# Mutating a minibinder against an Aquimarina BLUF domain-containing protein

The starting design is a 65-residue minibinder whose three helices rest against a mostly helical surface of its target, a BLUF domain-containing protein from Aquimarina.

Target sequence: MSKLSCAIYISKENISFTNESIIDLVDIARKANQIHQITGFIYYRQQYFLQYIEGHPDEVKQLLKQLEKDSRHTIINYFIDDQLEQRRFVEWRMGRLDNDKLIQIKFEDVILDYLYWIKKYTKANHSTNDFKNTWSMVDKLASFRNKGITIDS

Starting binder: MTKEQKKIIKILFDQFVKVKENRGTPEYEAARAEFIRLIEKYTPILGMTLITDFFQVLLEYVENN

Structure prediction before any mutation:
Amino acid sequence: MSKLSCAIYISKENISFTNESIIDLVDIARKANQIHQITGFIYYRQQYFLQYIEGHPDEVKQLLKQLEKDSRHTIINYFIDDQLEQRRFVEWRMGRLDNDKLIQIKFEDVILDYLYWIKKYTKANHSTNDFKNTWSMVDKLASFRNKGITIDS
Amino acid sequence: MTKEQKKIIKILFDQFVKVKENRGTPEYEAARAEFIRLIEKYTPILGMTLITDFFQVLLEYVENN
């Protein structure tokens, strides 16, 4: 009965984020999301953000409006699903740029590249297959991250 | 897949592996940029469906390697 909403987007920075400003952004987002019961992740690499949010529909909608108005970035591509049955990320997570010194290709990198590539070949609307494939990738990421990868502090 | 498509998929996958092999090296970012360039180059030839399937295979590879 109480369906959830989720959204994923990629965006390009309009200002230069430092490691410190990313840490500050994450801390502010964690506190706000805890109050609004929003879970998900934010990932930053090479001037691009990949962010996934999930929660109650009205809260997700309001956060998306705030993210669209945020002049520090411009959203390039996004998908929204209002029929989410259960959360993919029970606790908030973020891949950090300073942790990119692990220097492996992460699920987030593949998803970011996919969403960027889809944008180049999409005109007005994403196809049903683009929608299904996007959420299939997010499902795989959630399964991988939930199998014992701890949240960086 | 045709022989040409299989050859291109191998080129893409070999470059993805090269990106993974260059982790921890100065060449990592260049290898990743080349991977993106190749994906964009071959999209008109392979089509959206095959490239999408390729991304799904990459996710499985990352999970297991």
């Amino acid at each position: 009965m109480s369906k959830l909403s989720c959204a994923i987007y990629i965006s390009k920075e309009n200002i230069s984020f430092t490691n410190e400003s990313i840490i500050d952004l994450v801390d502010i987002a964690r506190k706000a999301n805890q109050i609004h019961q929003i879970t998900g992740f934010i990932y930053y690499r090479q001037q691009y953000f990949l962010q996934y949010i999930e929660g109650h529909p009205d809260e997700v909608k309001q956060l998306l409006k705030q993210l669209e108005k945020d002049s520090r970035h411009t959203i390039i591509n996004y998908f929204i699903d209002d029929q989410l049955e259960q959360r993919r990320f029970v606790e908030w997570r973020m891949g950090r740029l300073d942790n990119d010194k692990l220097i492996q290709i992460k699920f987030e990198d593949v998803i970011l590249d996919y969403l960027y590539w889809i944008k180049k070949y999409t005109k007005a609307n994403h196809s049903t297959n683009d929608f299904k494939n996007t959420w299939s990738m997010v499902d795989k990421l959630a399964s991988f991250r939930n199998k014992g990868i701890t949240i960086d502090s | 897949m045709t022989k040409e498509q299989k050859k291109i998929i191998k080129i893409l996958f070999d470059q993805f592996v090269k990106v993974k092999e260059n982790r921890g090296t100065p060449e990592y970012e260049a290898a990743r940029a080349e991977f993106i360039r190749l994906i964009e180059k071959y999209t008109p030839i392979l089509g959206m469906t095959l490239i999408t399937d390729f991304f799904q295979v990459l996710l499985e590879y990352v999970e297991n390697n």

The binder's third helix lays F55 and L59 along a hydrophobic strip formed by target F107, V110, Y114, W117 and M137. Its second helix also reaches W117 and forms salt bridges with target D113 and K120, while its first touches target I105.

Every structure and every effect on binding here comes from computer prediction, not measurement. Each round mutates the baseline, meaning the best binder so far.

## Round 1: M to F at position 48

Binder M48 lies against target W117 and Y121. What does an aromatic ring do here?

Prediction: The modelled interaction is essentially unchanged, and M48 stays. Phenylalanine touches the same two rings, apparently offering nothing extra.

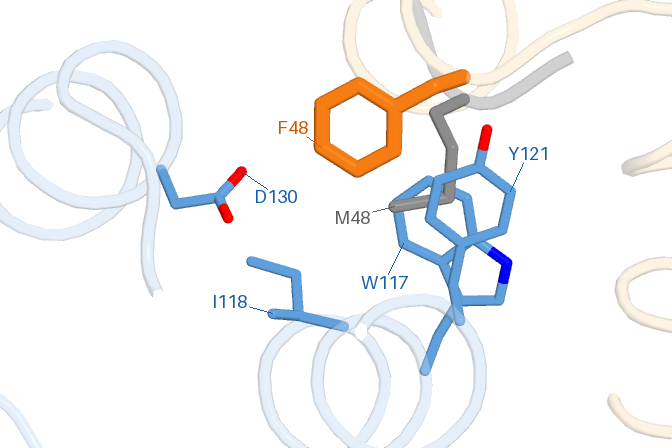
M to F at position 48 near target W117 and Y121, with the old side chain gray, the new one orange and target residues blue. In every panel, a dashed line is a polar contact in that particular model; only those that persist from model to model count as bonds in the text.

## Round 2: M to K at position 48

How does a positive charge fare in place of that methionine beside target W117 and Y121?

Prediction: The calculation favors it, and K48 joins the baseline. Lysine keeps the W117 contact, touches target T122 and forms a salt bridge with target D130. That pairing probably outweighs the loss of binder E60's bridge to target K140.

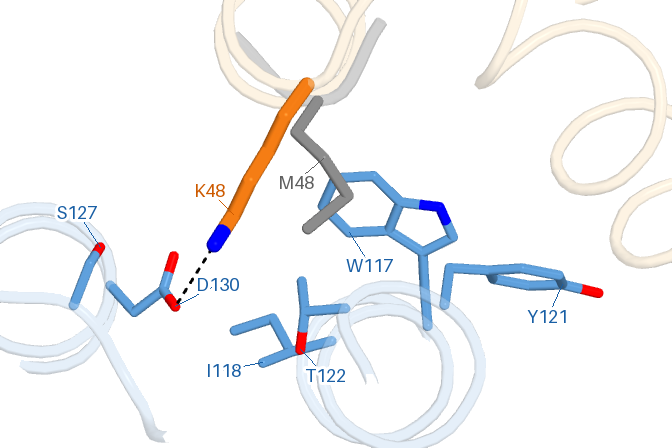
M to K at position 48, with target W117, Y121, T122 and D130.

## Round 3: K to S at position 20, E to Q at 29, Q to F at 56

Binder K20 touches target Q104 and I105, E29 grazes Q46, and Q56 meets M137 and hydrogen-bonds to K140. What happens when all three change?

Prediction: Computed affinity increases, and all three mutations are kept. S20 retains I105, Q29 still grazes Q46, and F56 spreads across target N133, S136, M137 and K140. The ring's broader packing is a plausible cause, though no mutation is isolated.

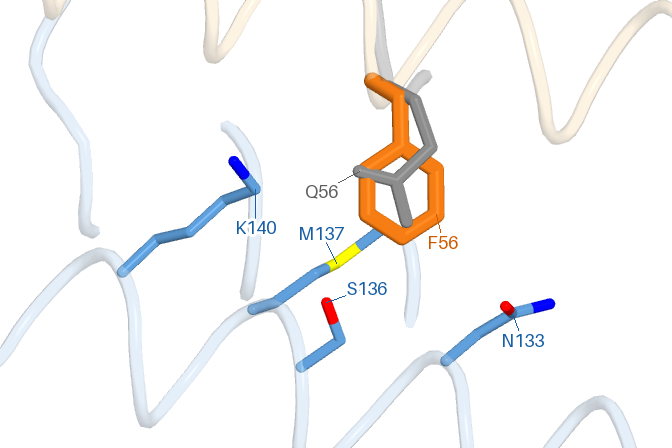
Q to F at position 56, with target N133, S136, M137 and K140.

## Round 4: R to H at position 32

Binder R32 forms a salt bridge with target D113 but sits against the similarly charged R45. How does histidine compare?

Prediction: The calculation has no clear preference, so R32 stays. Histidine hydrogen-bonds to D113, and relief from repulsion may offset the lost bridge.

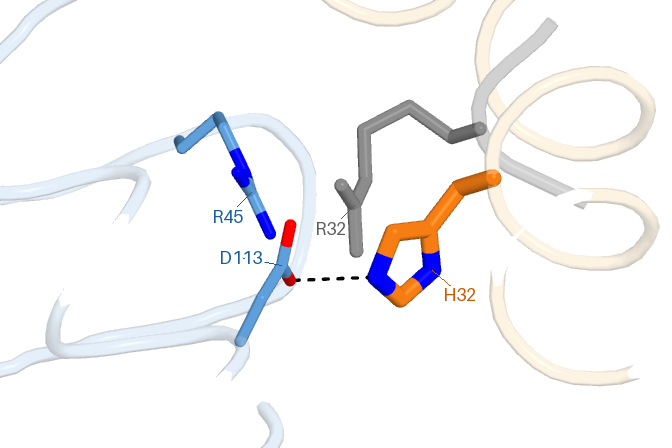
R to H at position 32, with target R45 and D113.

## Round 5: R to V at position 23, F to Y at 35, F to L at 56, L to H at 59

Binder R23 engages target Q104, K106 and D109, while F35 skims D113. F56 covers the patch around target M137, and L59 meets F107, V110 and M137. What does this combination do?

Prediction: The modelled interaction gets much weaker, and the baseline stands. V23 touches only Q104, Y35 remains peripheral, L56 covers less, and H59 puts a polar ring on the hydrophobic strip. Any of these could contribute.

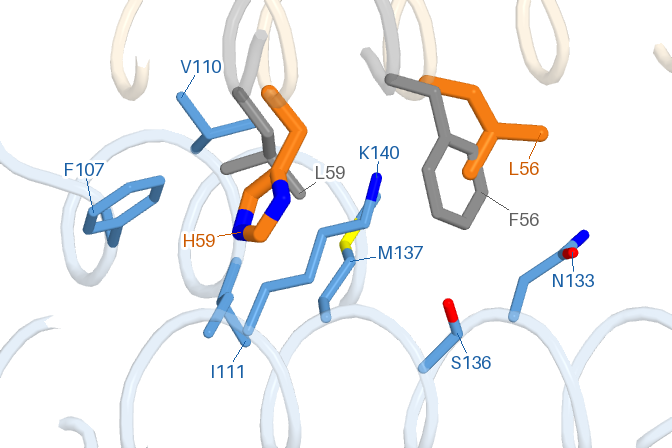
L to H at position 59 and F to L at 56, with target F107, V110, M137 and K140.

## Round 6: T to S at position 43, K to E at 48, F to Q at 56, L to F at 59

Binder T43 hydrogen-bonds to target W117, K48 pairs with D130, and F56 and L59 share M137. How do these four mutations fare?

Prediction: They are strongly disfavored by the calculation and dropped. The binder cannot be placed reliably, so its contacts are unknown. Repulsion between binder E48 and target D130 is one possible factor.

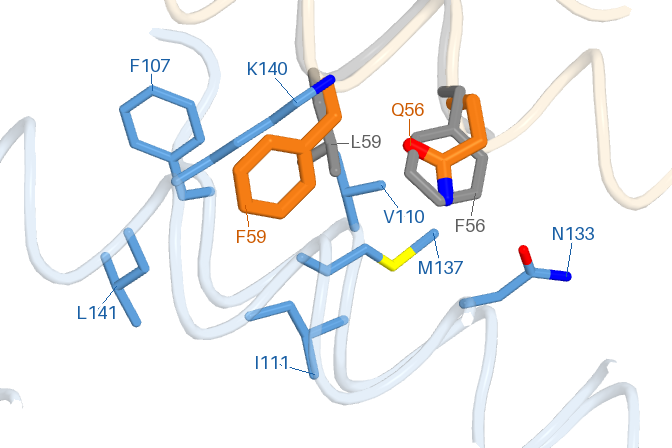
L to F at position 59 and F to Q at 56, with target F107, V110 and M137.

## Round 7: F to V at position 55

Binder F55 sits among target V110, D113, Y114 and W117. What follows from a smaller hydrophobic side chain?

Prediction: Expected affinity falls sharply, and F55 stays. No dependable arrangement emerges. Valine is probably too short to span this central patch.

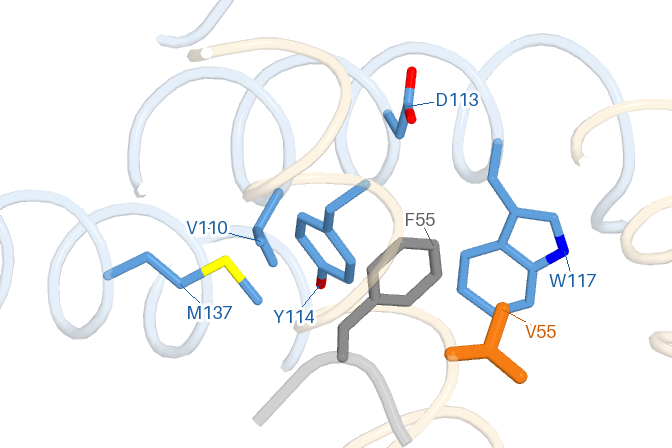
F to V at position 55, overlaid on the earlier pose, with target V110, Y114 and W117.

## Round 8: F to I at position 16, S to D at 20, F to W at 56, E to D at 63

Binder F16 touches target I105, D109, V110 and D113. S20 meets I105, F56 covers the M137 patch, and E63 meets F107. What is the net effect?

Prediction: The modelled interaction weakens, so none is kept. D20 gains a hydrogen bond to the I105 backbone, and D63 forms salt bridges with target K140 and K147, but I16 and W56 touch less of the target. New polar contacts seemingly fail to repay lost packing.

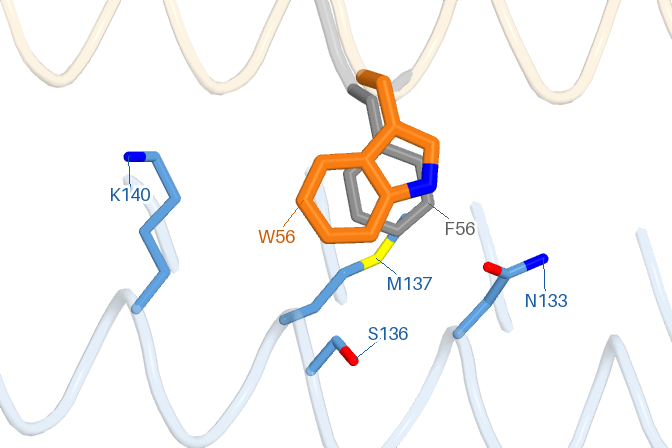
F to W at position 56, with target N133, S136, M137 and K140.

## Round 9: I to F at position 39

Binder I39 leans on target W117. What does extra bulk do?

Prediction: It is expected to hurt, and I39 remains. F39 still meets W117, but binder T43 loses its hydrogen bond to that tryptophan, suggesting that the ring disturbs the local fit.

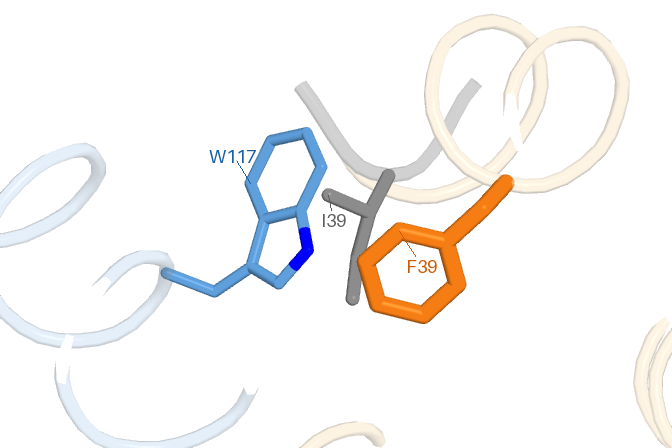
I to F at position 39, with target W117.

## Round 10: S to R at position 20

Binder S20 rests against target I105. How does a long, charged residue compare?

Prediction: The calculation heavily disfavors arginine, and S20 stays. The complex becomes uncertain. Lysine occupies this position in the starting design, so length and charge alone are poor explanations.

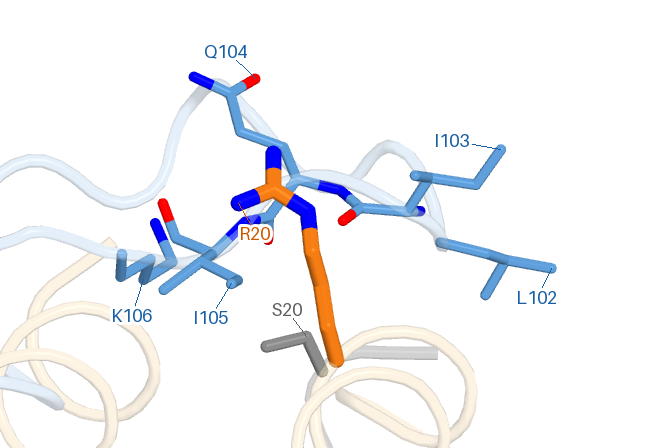
S to R at position 20, overlaid on the earlier pose, with target Q104, I105 and K106.

## Round 11: F to L at position 16

Binder F16 reaches target I105, D109, V110 and D113. What changes with leucine?

Prediction: Computed affinity decreases, and F16 is retained. Leucine only brushes I105, suggesting that this pose benefits from the ring's reach.

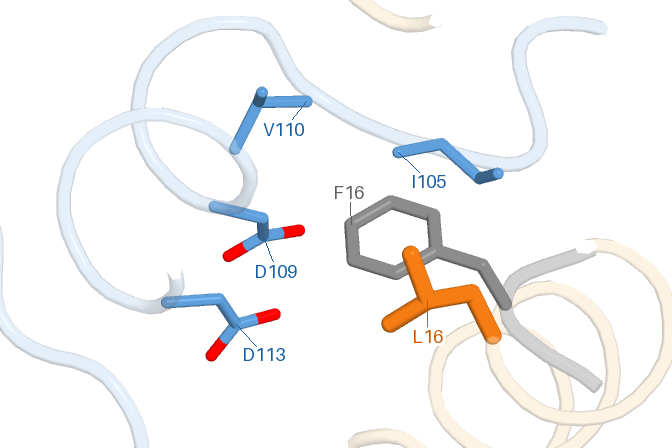
F to L at position 16, with target I105, D109, V110 and D113.

## Round 12: F to L at position 35

Binder F35 has only glancing contact with target D113. What does the same substitution do here?

Prediction: Modelled binding holds about level, leaving the baseline unchanged. L35 makes no consistent target contact, as befits a peripheral position.

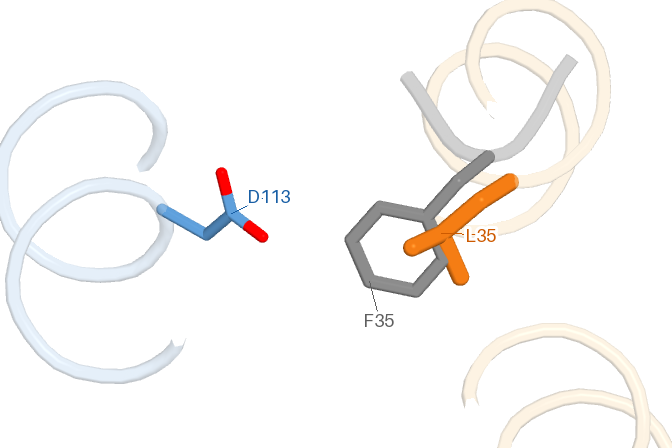
F to L at position 35, with target D113.

## Round 13: R to K at position 23

From a binder loop, R23 hydrogen-bonds to the target's Q104 backbone, touches K106 and pairs with D109. How does another positive residue fare?

Prediction: Lysine is expected to hurt badly and is rejected. Its placement is unresolved. Charge alone seems insufficient, and arginine's broad, flat end may matter.

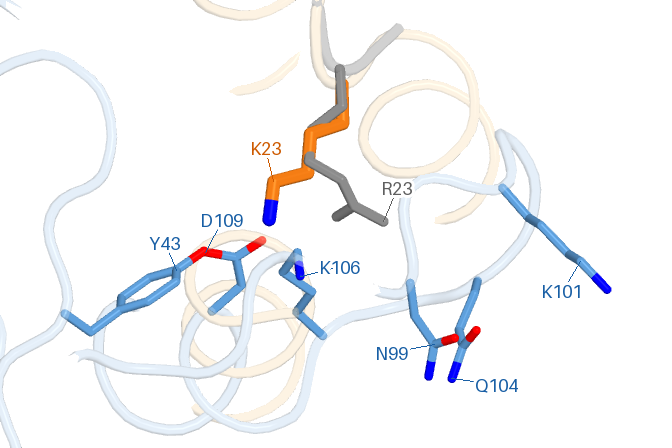
R to K at position 23, overlaid on the earlier pose, with target Q104, K106 and D109.

## Round 14: Q to D at position 29

Binder Q29 scarcely reaches target Q46. What does aspartate do?

Prediction: Computed affinity drops steeply, so Q29 stays. No trustworthy pose results, and the earlier contacts do not explain why. Glutamate is tolerated in the starting design, so aspartate's poorer helix-forming tendency is a likelier cause than charge.

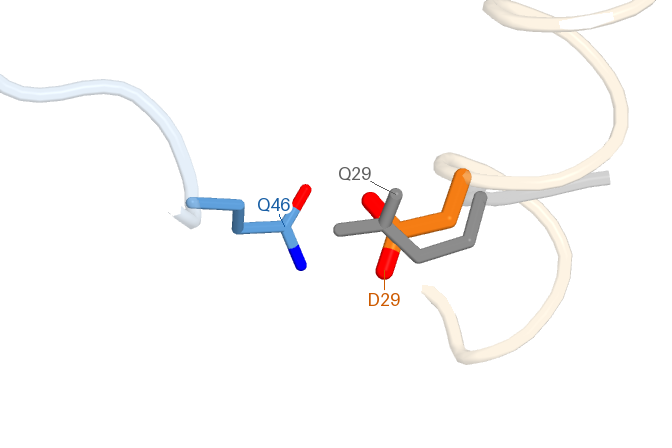
Q to D at position 29, overlaid on the earlier pose, with target Q46.

## Round 15: I to M at position 51, F to L at 56, L to E at 59, E to M at 63

Along the binder's third helix, I51 touches target W117, F56 covers the M137 patch, and L59 and E63 share F107. How does the altered helix fare?

Prediction: The modelled interaction becomes far weaker, and the set is discarded. M51 and M63 keep those partners, but L56 hardly reaches M137. E59 pairs with target K140 and loses V110. Reduced packing and a charge on the hydrophobic strip are plausible causes.

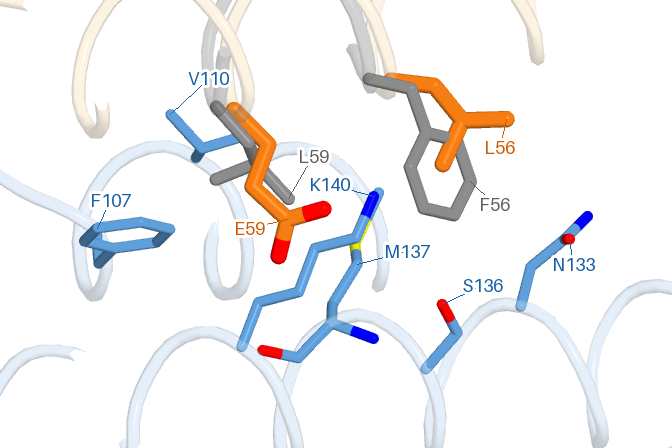
L to E at position 59 and F to L at 56, with target F107, V110, M137 and K140.

## Round 16: K to S at position 48

Binder K48 lies against target W117 and pairs with D130. What happens with a short polar residue?

Prediction: Serine is strongly disfavored by the calculation, and K48 remains. The binder finds no convincing position. Methionine and phenylalanine manage without the salt bridge, so lost packing probably matters too.

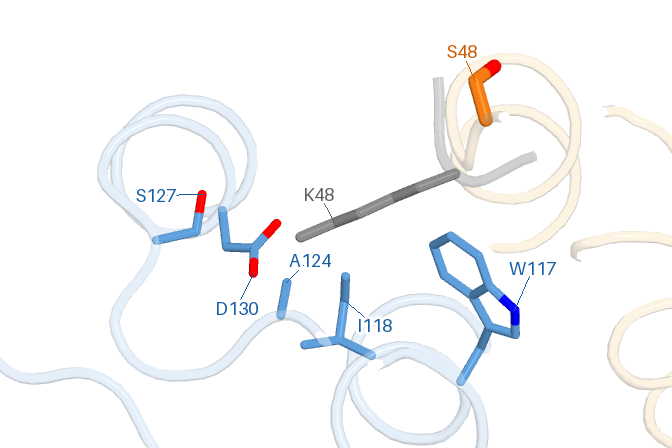
K to S at position 48, overlaid on the earlier pose, with target W117 and D130.

## Round 17: I to T at position 51

Binder I51 contacts target W117. How does a smaller, more polar side chain compare?

Prediction: Expected affinity decreases greatly, and I51 stays. The pose is too uncertain to interpret. Losing hydrophobic surface may unsettle either the interface or the binder's own fold.

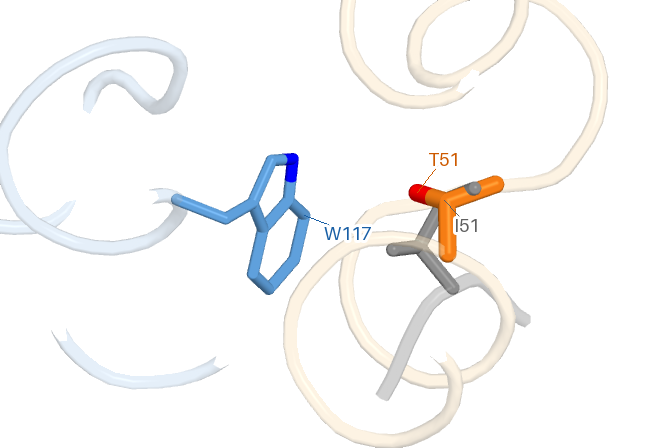
I to T at position 51, overlaid on the earlier pose, with target W117.

## Round 18: I to N at position 36

In the baseline, binder I36 touches target Y116. What does a polar amide do on this second helix?

Prediction: The modelled interaction gets stronger, and N36 is carried forward. It touches target Y121, as binder I39 now does, while K48 reaches target T122. The helices may settle more closely against this end of the site.

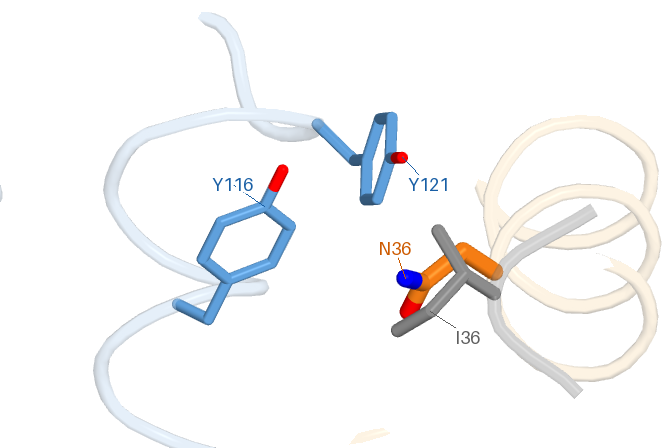
I to N at position 36, with target Y116 and Y121.

## Round 19: R to F at position 23, R to H at 32, T to I at 43, I to L at 51

Binder R23 and R32 pair with target D109 and D113, but lie near the target's positive K106 and R45. T43 and I51 both touch W117. What follows from replacing all four?

Prediction: Computed affinity increases, and all four enter the baseline. The pose shifts, with F23 against target L97, I105, K106 and D109, and H32 hydrogen-bonding to R45 and D113. I43 meets Y121, L51 only skims W117, and binder F16 gives up most of its contacts. Aromatic packing and reduced repulsion may both help, but their shares cannot be separated.

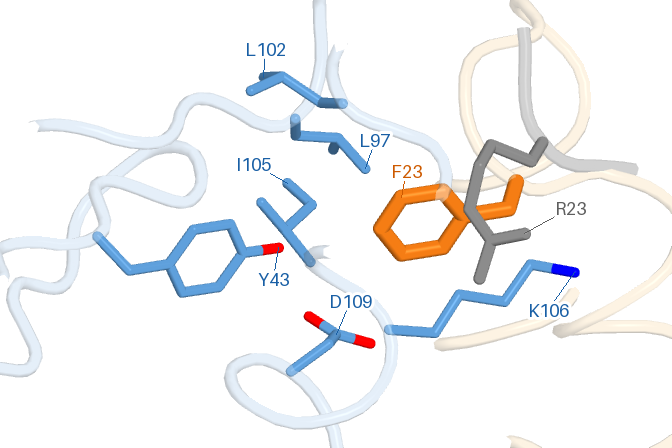
R to F at position 23, with the old binder overlaid on the new pose beside target L97, I105, K106 and D109.

## The resulting design

The best design comes from round 19, and its predicted interaction is far stronger than the starting design's. It carries S20, F23, Q29, H32, N36, I43, K48, L51 and F56, in a confidently modelled interface.

Final binder: MTKEQKKIIKILFDQFVKVSENFGTPEYQAAHAEFNRLIEKYIPILGKTLLTDFFFVLLEYVENN

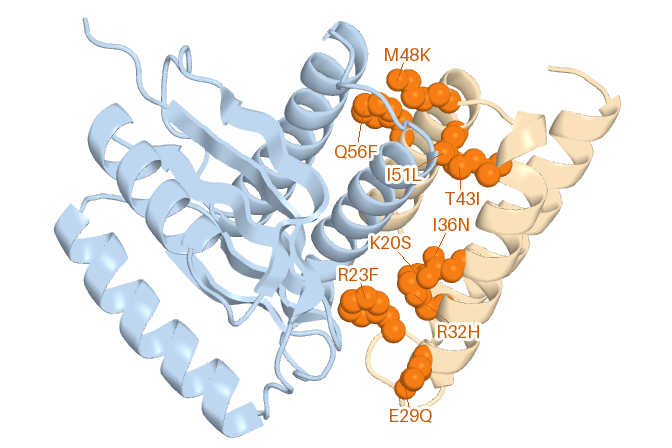
The whole final complex, with the target pale blue, the binder pale orange and side chains that differ from the start as orange spheres.

## What this target wants from a binder

The predictions favor a hydrophobic face on the binder's third helix: F55 against target Y114 and W117, F56 across the M137 patch, and L59 against F107 and V110. Of these, only position 55 is tested alone. Position 48 suits a long side chain, preferably lysine reaching target D130, and position 51 suits a hydrophobic one.

Around that core, the calculation prefers phenylalanine at binder position 16, asparagine at 36 and isoleucine at 39. Binder F23 and H32 suit the target's mixed charges, although their advantage appears only within a group of mutations.

The predictions argue against shrinking binder positions 16, 48 or 55, enlarging 39, or introducing R20, K23, D29 or T51. Every combination that replaces L59 is also disfavored, and added salt bridges do not rescue the designs that give up hydrophobic packing.